# Designing a minibinder against Sphingomonas TonB

The target is the C-terminal region of a TonB protein from Sphingomonas.

Target sequence: MMLAALALMIQAPASVAPPVQPAEWAQLPPLPWRVPPRYDGEMARFVMEEVRAGRCVAAVTTATGQALQVDVALLIASDGRPRAIVPRAIGCATVEQYTSGLISRAVRENLIPDVERDTWYRASITFHWPS

Starting minibinder: DVFFIIAAASSPDELFEQALIIIAQADDNGRFPLSYEGNDYLQEILEIARERGWGKEARRRIREEIRRTRSRRVRALYFYILAELD

Modelled complex:
């Protein structure tokens, strides 16, 4: 009886849980794009407006202006279909949702189906604009 | 089957009513960012709008909603939708 309870605890599916800790984010493999999306500066306009309005304080100063990197974790099923999307929390709910939407669009029919089981991947967009 | 309801829409207004329902449910439940499922439904709505040539009417409808909306999260989705329809 005790061995059955221990076996259940050992078999808990840690790989299904979304990443939380910085190390968990760092360990995620990059999303397996069929055709990697290109950055379009127009994507940054909404993010820039959120930062300039003071609604988002996560941007950093760069030599040429400001930048804001948003990481997104995606759970991809073995058939290549996305099952979950979780943006990394940066304290900017609007920017997090916006980035989740951009990534959700970009992954449609654009992933290499290359896993035997559900796997978490990481995708990132670094928005940037002049000061 | 939500995809069937979306595909069965016979007008721009009927199609975008489904988008407003998805966004309103997320706002009411505090479920932002949208789940992948919610984002996937929205992408299907946008694809159908493009296929049927409803882009101009969709943009007009979304601009009206932006003016009415007090939620920053909901406004972010509306601006995203406008970017997709361009």
């Amino acid at each position: 009886m005790m061995l059955a309870a221990l076996a259940l605890m050992i078999q808990a599916p840690a790989s299904v849980a979304p990443p939380v800790q910085p190390a968990e984010w760092a360990q995620l493999p990059p999303l397996p794009w069929r055709v990697p999306p290109r950055y379009d500066g127009e994507m940054a306009r909404f993010v820039m407006e959120e930062v300039r309005a003071g609604r988002c304080v996560a941007a950093v100063t760069t030599a040429t202006g400001q930048a804001l990197q948003v990481d997104v974790a995606l759970l991809i099923a073995s058939d290549g279909r996305p099952r979950a999307i979780v943006p990394r929390a940066i304290g900017c709910a609007t920017v997090e949702q916006y980035t989740s939407g951009l990534i959700s669009r970009a992954v449609r029919e654009n992933l290499i189906p290359d896993v035997e089981r559900d796997t978490w991947y990481r995708a990132s967009i670094t928005f940037h604009w002049p000061s | 089957d939500v995809f069937f309801i979306i595909a069965a829409a016979s007008s721009p207004d009927e199609l975008f009513e489904q988008a407003l329902i998805i966004i309103a449910q997320a706002d009411d439940n505090g479920r932002f960012p949208l789940s992948y499922e919610g984002n996937d439904y929205l992408q299907e709505i946008l694809e159908i709008a493009r296929e049927r040539g409803w882009g101009k009417e969709a943009r007009r409808r979304i601009r009206e909603e932006i003016r009415r909306t007090r939620s920053r999260r909901v406004r972010a989705l509306y601006f995203y939708i406008l970017a997709e329809l361009d």

Every structure and binding outcome here is predicted by computation rather than measured.

## 1. Tyr80Phe

Relative to the parent, meaning the best design so far, Tyr80Phe is predicted to disfavor complex formation. The mutation removes a hydroxyl from the binder's fifth helix. Neither sequence settles reliably on the target, so contacts cannot explain the difference. The starting design remains the parent.

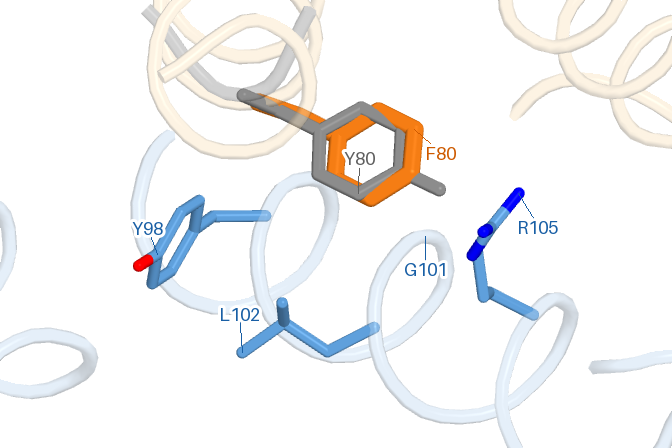
Tyr80Phe with target Tyr98, Gly101, Leu102 and Arg105, showing the old side chain in gray, the new in orange and target residues in blue. Only one of the repeated predictions is pictured each time, with dashes for its possible hydrogen bonds; the text goes by what most predictions agree on, which may be fewer bonds.

## 2. Leu34Gln

Predicted binding by the Leu34Gln mutant trails that of the parent. A hydrophobic side chain in a binder loop becomes a polar amide. Again neither design has a dependable placement from which to read a cause, and Leu34 stays.

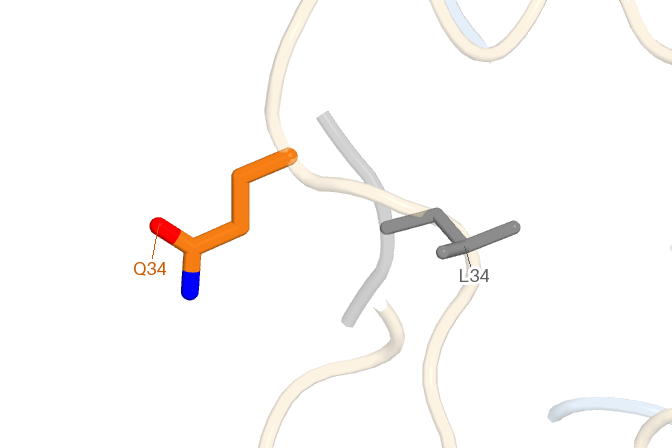
Leu34Gln, with the old binder laid onto the new pose and no target residue near enough to draw.

## 3. Ala76Gly, Tyr80Phe and Ala83Phe

With Ala76Gly, Tyr80Phe and Ala83Phe, the binder is predicted to bind much more readily. A defined complex now appears, with all three positions of the fifth helix facing target helices. Phe80 lies against the target's Tyr98, Gly101, Leu102 and Arg105, and Phe83 against its Glu42, Met43 and Leu102. Gly76 only grazes target Phe46, Thr94, Gln97 and Tyr98.

Aromatic rings suit this largely nonpolar surface, and glycine may let the helix approach closely. Tyr80Phe alone did not help, but we cannot divide the credit from this mutant. All three mutations pass into the new parent.

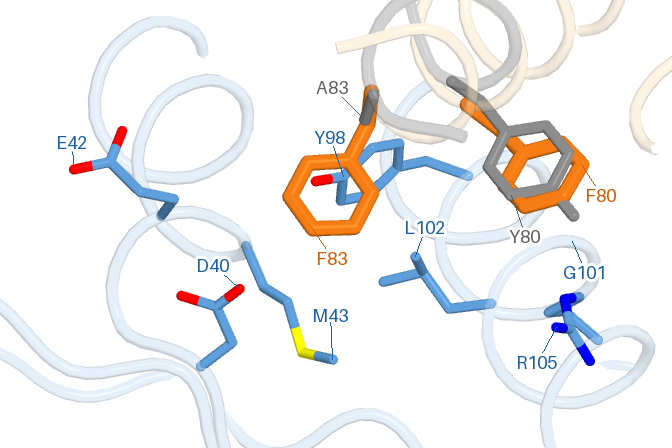
Tyr80Phe and Ala83Phe with target Asp40, Glu42, Met43, Tyr98, Gly101, Leu102 and Arg105.

## 4. Phe83Thr

Compared with the parent, Phe83Thr is predicted to disfavor complex formation strongly. The ring that covered target Glu42, Met43 and Leu102 is gone, and the binder no longer finds a reliable orientation. Threonine is small, polar and less comfortable in a helix. This single change suggests that the ring anchors the complex, and Phe83 is kept.

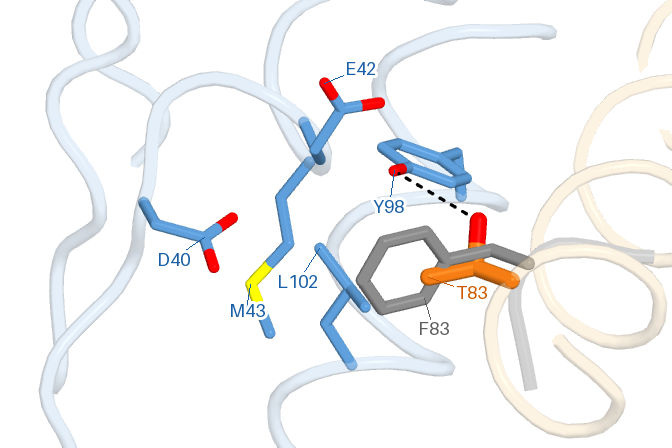
Phe83Thr with target Asp40, Glu42, Met43, Tyr98 and Leu102.

## 5. Phe79Ala

Modelled binding by the Phe79Ala mutant resembles that of the parent. On the fifth helix, Phe79 rests against target Phe46, while alanine reaches both Phe46 and Tyr98. Binder Glu44 loses its salt bridge to target Arg108, and binder Arg72 its hydrogen bond to the backbone of target Arg55, at little apparent net cost. Not every interface ring is an anchor, it seems. With no gain, the parent stands.

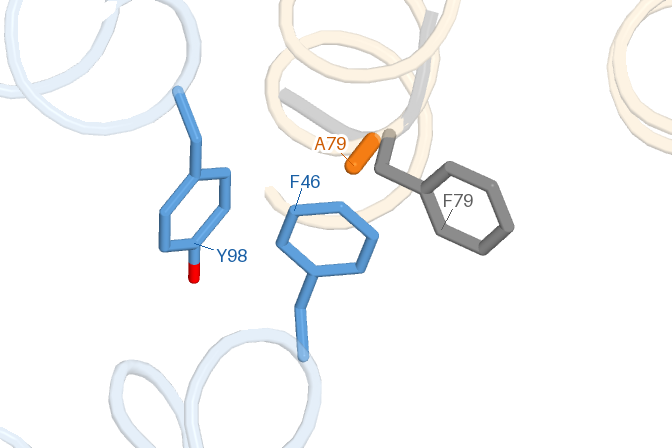
Phe79Ala with target Phe46 and Tyr98.

## 6. Phe32Lys, Leu34Lys and Arg73Tyr

Carrying Phe32Lys, Leu34Lys and Arg73Tyr, the binder is expected to bind less readily. In the loop, Lys32 gives up the packing of Phe32 on target Gln97, and position 34 remains marginal. On the fifth helix, Tyr73 packs on and hydrogen-bonds to Gln97, which Arg73 only brushed.

Binder Tyr36 gains a hydrogen bond to the backbone of target Ser104, but binder Pro33 leaves target Pro87, and binder Asp40 loses its salt bridge to target Arg108. No one mutation can be blamed, and none is kept.

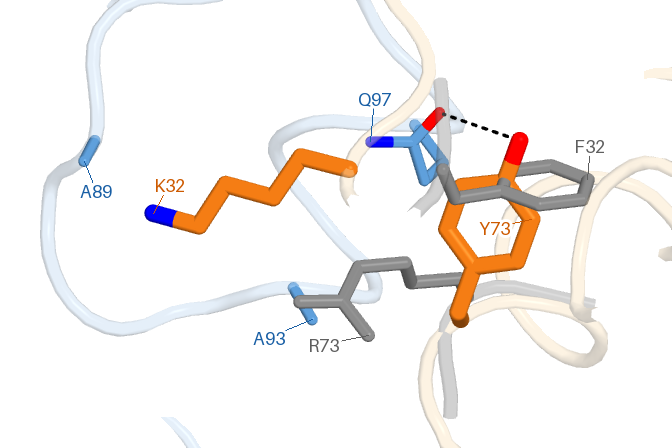
Arg73Tyr and Phe32Lys with target Ala89, Ala93 and Gln97.

## 7. Pro33Glu

Against the parent, Pro33Glu is predicted to favor complex formation. Proline in this binder loop packed on target Pro87, whereas glutamate makes no lasting contact. The gains lie elsewhere: binder Arg73 now packs on target Ala93 and forms a salt bridge with target Glu96, although binder Arg72 loses its hydrogen bond to the target's Arg55 backbone.

Removing proline's backbone constraint may let the binder seat differently, which would make the benefit indirect. This mutant becomes the parent.

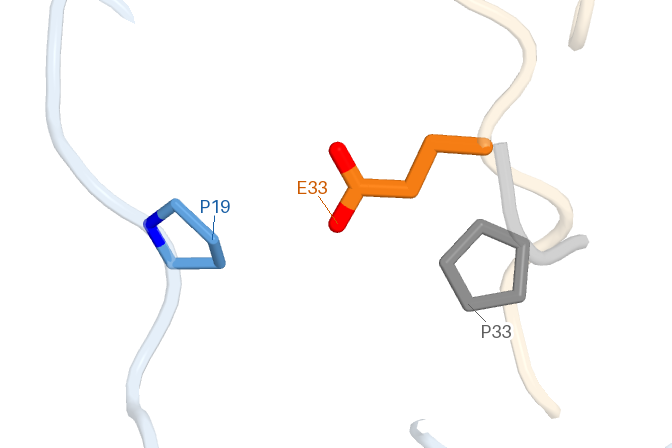
Pro33Glu with target Pro19, the old binder laid onto the new pose.

## 8. Asn29Lys

Predicted binding by the Asn29Lys mutant is about equal to the parent's. Neither side chain at this binder loop position engages the target consistently, so the added charge probably just meets solvent. The mutation is not carried forward.

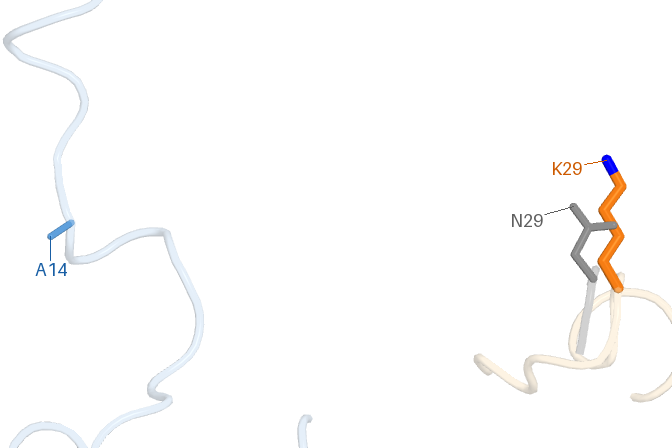
Asn29Lys with target Ala14.

## 9. Leu34Lys

With Leu34Lys alone, the binder is predicted to bind about as before. Leucine has no persistent contact in this parent, and lysine only skims the target's strand at Arg83 and Ala84. Binder Tyr36 gains packing on target Ala84 and hydrogen bonds to the backbones of target Arg83 and Ser104.

Meanwhile binder Phe32 leaves target Gln97, binder Arg73 leaves target Ala93, and binder Asp40 parts from target Arg108. Gains and losses appear to cancel, and Leu34 stays.

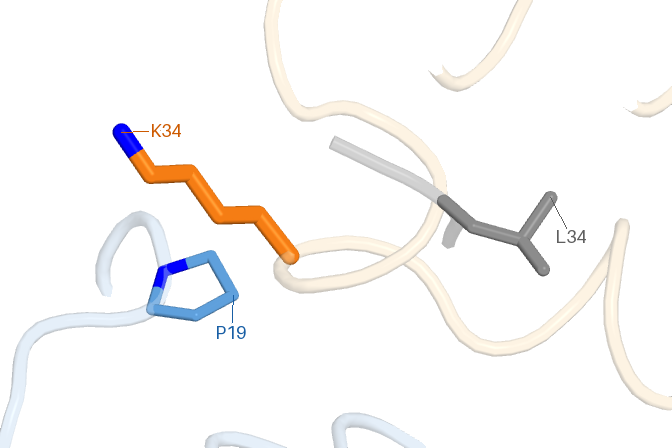
Leu34Lys with target Pro19, the old binder laid onto the new pose.

## 10. Gln43Asn

Relative to the parent, Gln43Asn favors complex formation in the prediction. Glutamine, on the binder's third helix, packs against target Arg105 and Arg108. Asparagine keeps both contacts and adds a hydrogen bond to target Ser104, while binder Tyr36 gains packing on target Ala84.

The amide chemistry is the same, so the likely advantage is reach: one methylene fewer appears to place the group well for the serine. Asn43 joins the parent.

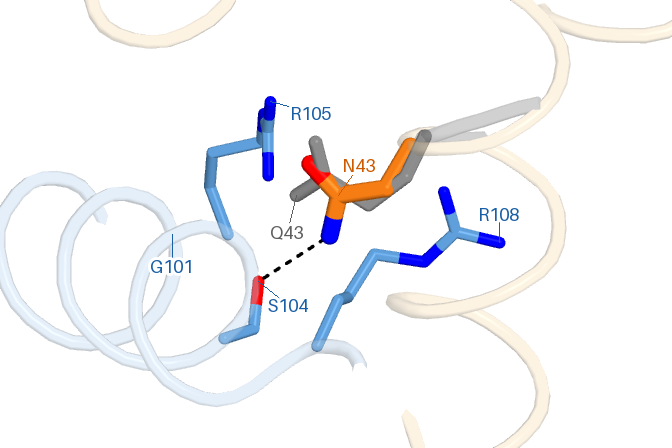
Gln43Asn with target Gly101, Ser104, Arg105 and Arg108.

## 11. Phe83Asn

Modelled binding by the Phe83Asn mutant falls far behind that of the parent. Where phenylalanine sat firmly against target Glu42, Met43 and Leu102, asparagine makes only glancing contact with these and with Tyr98. As with threonine, a small polar group seems unable to replace the ring's broad nonpolar surface. Phe83 remains.

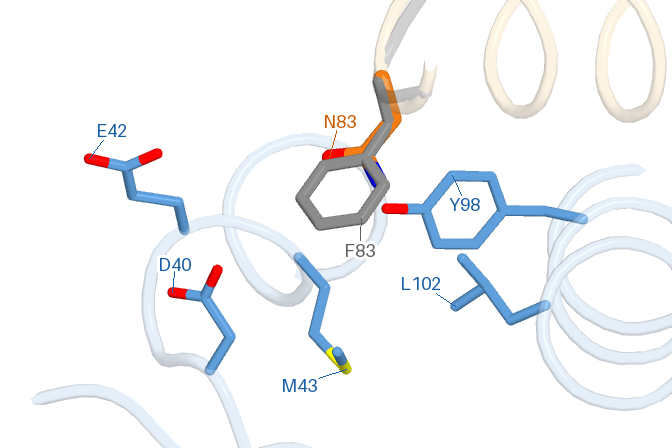
Phe83Asn with target Asp40, Glu42, Met43, Tyr98 and Leu102.

## 12. Tyr36Arg

With Tyr36Arg, the binder is expected to bind much less readily. Tyrosine, on the third helix, spans target Pro82, Ala84, Ile85, Ser104 and Val107, where a strand meets a helix. Arginine packs only on target Arg83.

The disturbance spreads: binder Phe32 and Asn39 lose packing, and binder Asp40 loses its salt bridge to target Arg108. New contacts from binder residues 32, 43 and 46 to target Gln97 and Arg105 do not compensate. A flexible cation probably fits poorly in a mostly nonpolar site flanked by arginines. Tyr36 is retained.

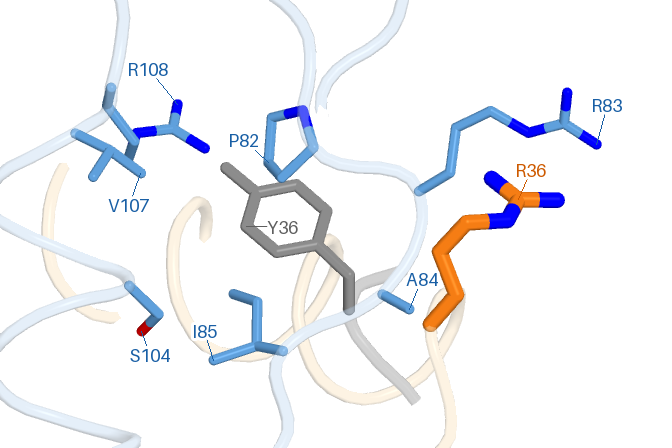
Tyr36Arg with target Pro82, Arg83, Ala84, Ile85, Ser104, Val107 and Arg108.

## 13. Leu77Glu

Compared with the parent, Leu77Glu is predicted to disfavor complex formation. Leucine on the fifth helix scarcely meets target Gln97, whereas glutamate hydrogen-bonds to it. However, binder Tyr36 shifts away from target Ala84 and Ser104 toward Arg83. That shift, or the cost of partly burying a charge, may outweigh the new bond. The parent keeps Leu77.

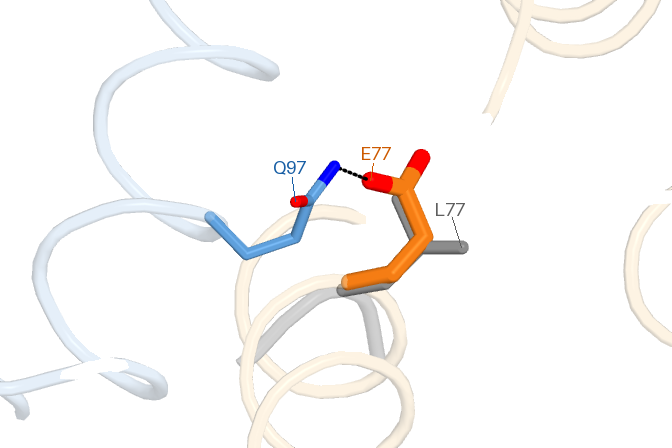
Leu77Glu with target Gln97.

## 14. Phe32Pro

Predicted binding by the Phe32Pro mutant trails the parent's. The loop exchanges ring packing on target Gln97 for a backbone hydrogen bond to it. Binder Arg73 also gains a backbone bond to Gln97, but loses its packing on target Ala93 and Gln97 and its salt bridge to target Glu96.

Binder Arg75 gains contact with target Phe46, while binder Arg72 comes near the like charge of target Arg55. The altered loop seems to reseat the fifth helix unfavorably, and Phe32 stays.

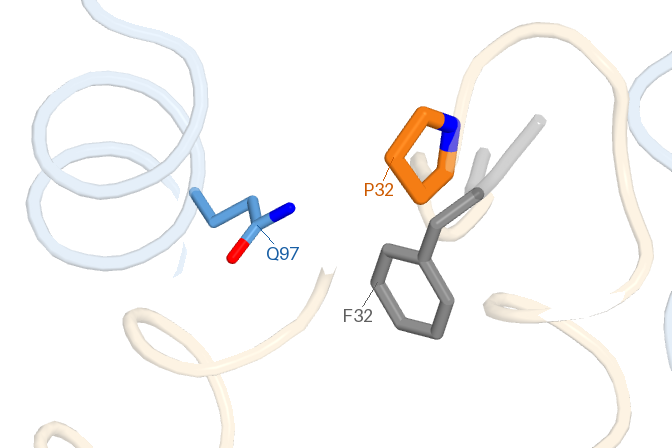
Phe32Pro with target Gln97, the old binder laid onto the new pose.

## 15. Phe32Leu, Glu44Asp and Arg50Val

Given Phe32Leu, Glu44Asp and Arg50Val, the binder is predicted to bind less readily. Leu32 still packs on target Gln97. On the third helix, Asp44 preserves the salt bridge to target Arg108, and Val50 removes a positive charge from beside target Arg105. These contacts do not explain the decline. Aspartate and valine are weaker helix formers than the residues they replace, which might contribute. All three mutations are dropped.

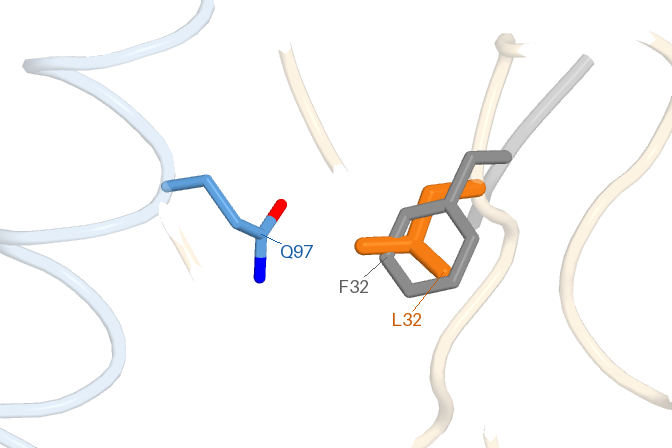
Phe32Leu with target Gln97.

## 16. Tyr36Asn

Relative to the parent, Tyr36Asn is expected to disfavor complex formation. Asparagine hydrogen-bonds to the backbone of target Pro82 and packs on target Arg83, but abandons Ala84, Ile85, Ser104 and Val107. The penalty is smaller than with arginine, perhaps because no charge is added. Both results suggest that the site needs the ring's coverage, and Tyr36 is kept.

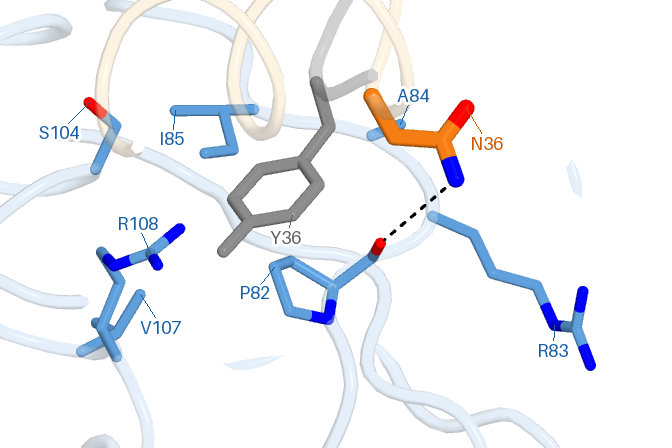
Tyr36Asn with target Pro82, Arg83, Ala84, Ile85, Ser104, Val107 and Arg108.

## 17. Arg72Lys

Modelled binding by the Arg72Lys mutant is similar to that of the parent. In this parent, Arg72 on the fifth helix again hydrogen-bonds to the backbone of target Arg55, and it packs on target Thr94. Lysine loses the bond but lies against both Ala93 and Thr94. Either long, basic side chain appears to serve, and the parent is unchanged.

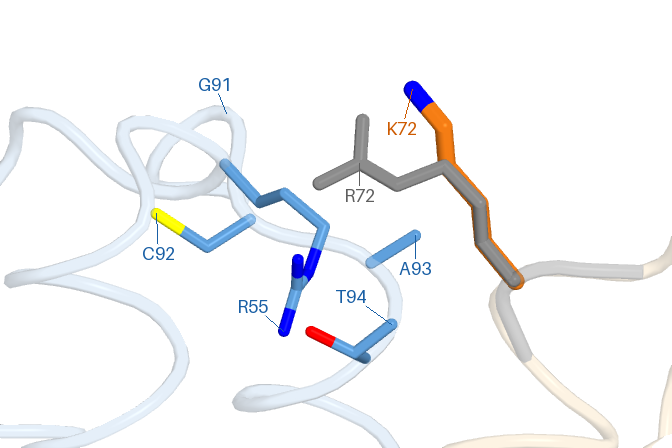
Arg72Lys with target Arg55, Gly91, Cys92, Ala93 and Thr94.

## 18. Phe80Tyr

With Phe80Tyr restoring the original residue, the binder is predicted to bind much as before. Tyrosine keeps the packing on target Tyr98, Gly101, Leu102 and Arg105 and adds a hydrogen bond to the Gly101 backbone. That bond may merely repay the cost of taking the hydroxyl out of water.

The large gain in mutant 3 therefore probably did not depend on removing this hydroxyl. Phe80 stays in the parent.

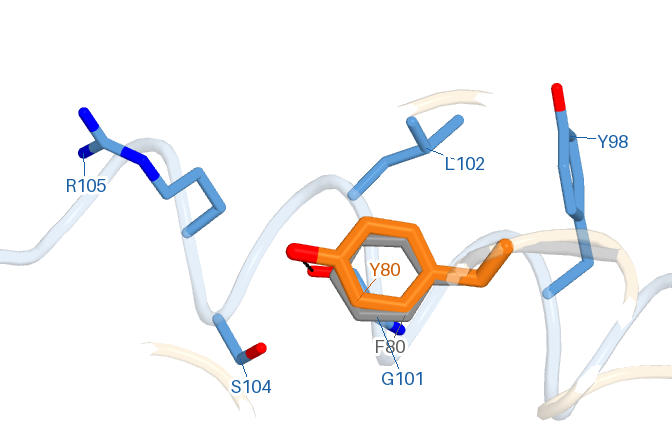
Phe80Tyr with target Tyr98, Gly101, Leu102, Ser104 and Arg105.

## 19. Ser35Gln, Glu47Asp and Arg75Tyr

Against the parent, Ser35Gln, Glu47Asp and Arg75Tyr together are predicted to disfavor complex formation. Gln35 loses the loop's faint contact with target Ile85. Asp47, on the third helix, forms salt bridges with target Arg105 and Arg108, which glutamate hardly reached. Tyr75, on the fifth helix, escapes the like charge of target Arg55 but gives up a salt bridge to target Glu50 and firm packing on Thr94.

Binder Phe32 and Asn43 gain backbone hydrogen bonds, while binder Tyr36 slides from target Ser104 and Val107 toward Arg83, and binder Arg73 leaves target Ala93. The losses seem to dominate, though the mutations' effects cannot be separated. None is kept.

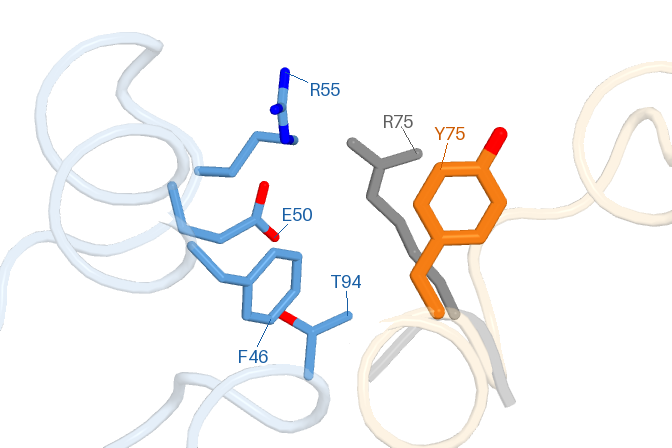
Arg75Tyr with target Phe46, Glu50, Arg55 and Thr94.

## What the predictions favor

The best design is mutant 10, which carries Pro33Glu, Gln43Asn, Ala76Gly, Tyr80Phe and Ala83Phe. It has a confidently modelled interface and is predicted to bind far better than the start.

Final sequence: DVFFIIAAASSPDELFEQALIIIAQADDNGRFELSYEGNDYLNEILEIARERGWGKEARRRIREEIRRTRSRRVRGLYFFILFELD

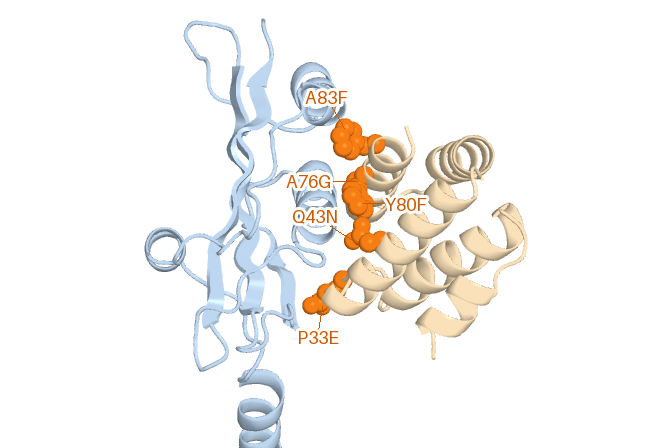
The final complex, with the target pale blue, the binder pale orange and side chains that differ from the start as orange spheres.

The predictions favor aromatic anchors on two binder helices: Phe83 against target Met43 and Leu102, and Tyr36 across target Pro82, Ala84, Ile85, Ser104 and Val107. Binder position 80 accepts phenylalanine or tyrosine beside target Tyr98 and Gly101, and position 79 tolerates alanine. Gly76 accompanies this arrangement but was never tested alone.

Around the anchors, the favored design places a short amide, Asn43, beside target Ser104. Its Asp40 and Glu44 pair with target Arg108, its Arg73 with target Glu96, and its Arg75 with target Glu50, although these salt bridges were not tested in isolation. Binder position 72 takes arginine or lysine. In the binder loop, phenylalanine is preferred to proline at 32, and glutamate to proline at 33.

The predictions argue against small polar residues at binder position 83, arginine or asparagine at 36, and glutamate at 77. They also caution against adding hydrogen bonds or salt bridges at the expense of the packing around the aromatic anchors.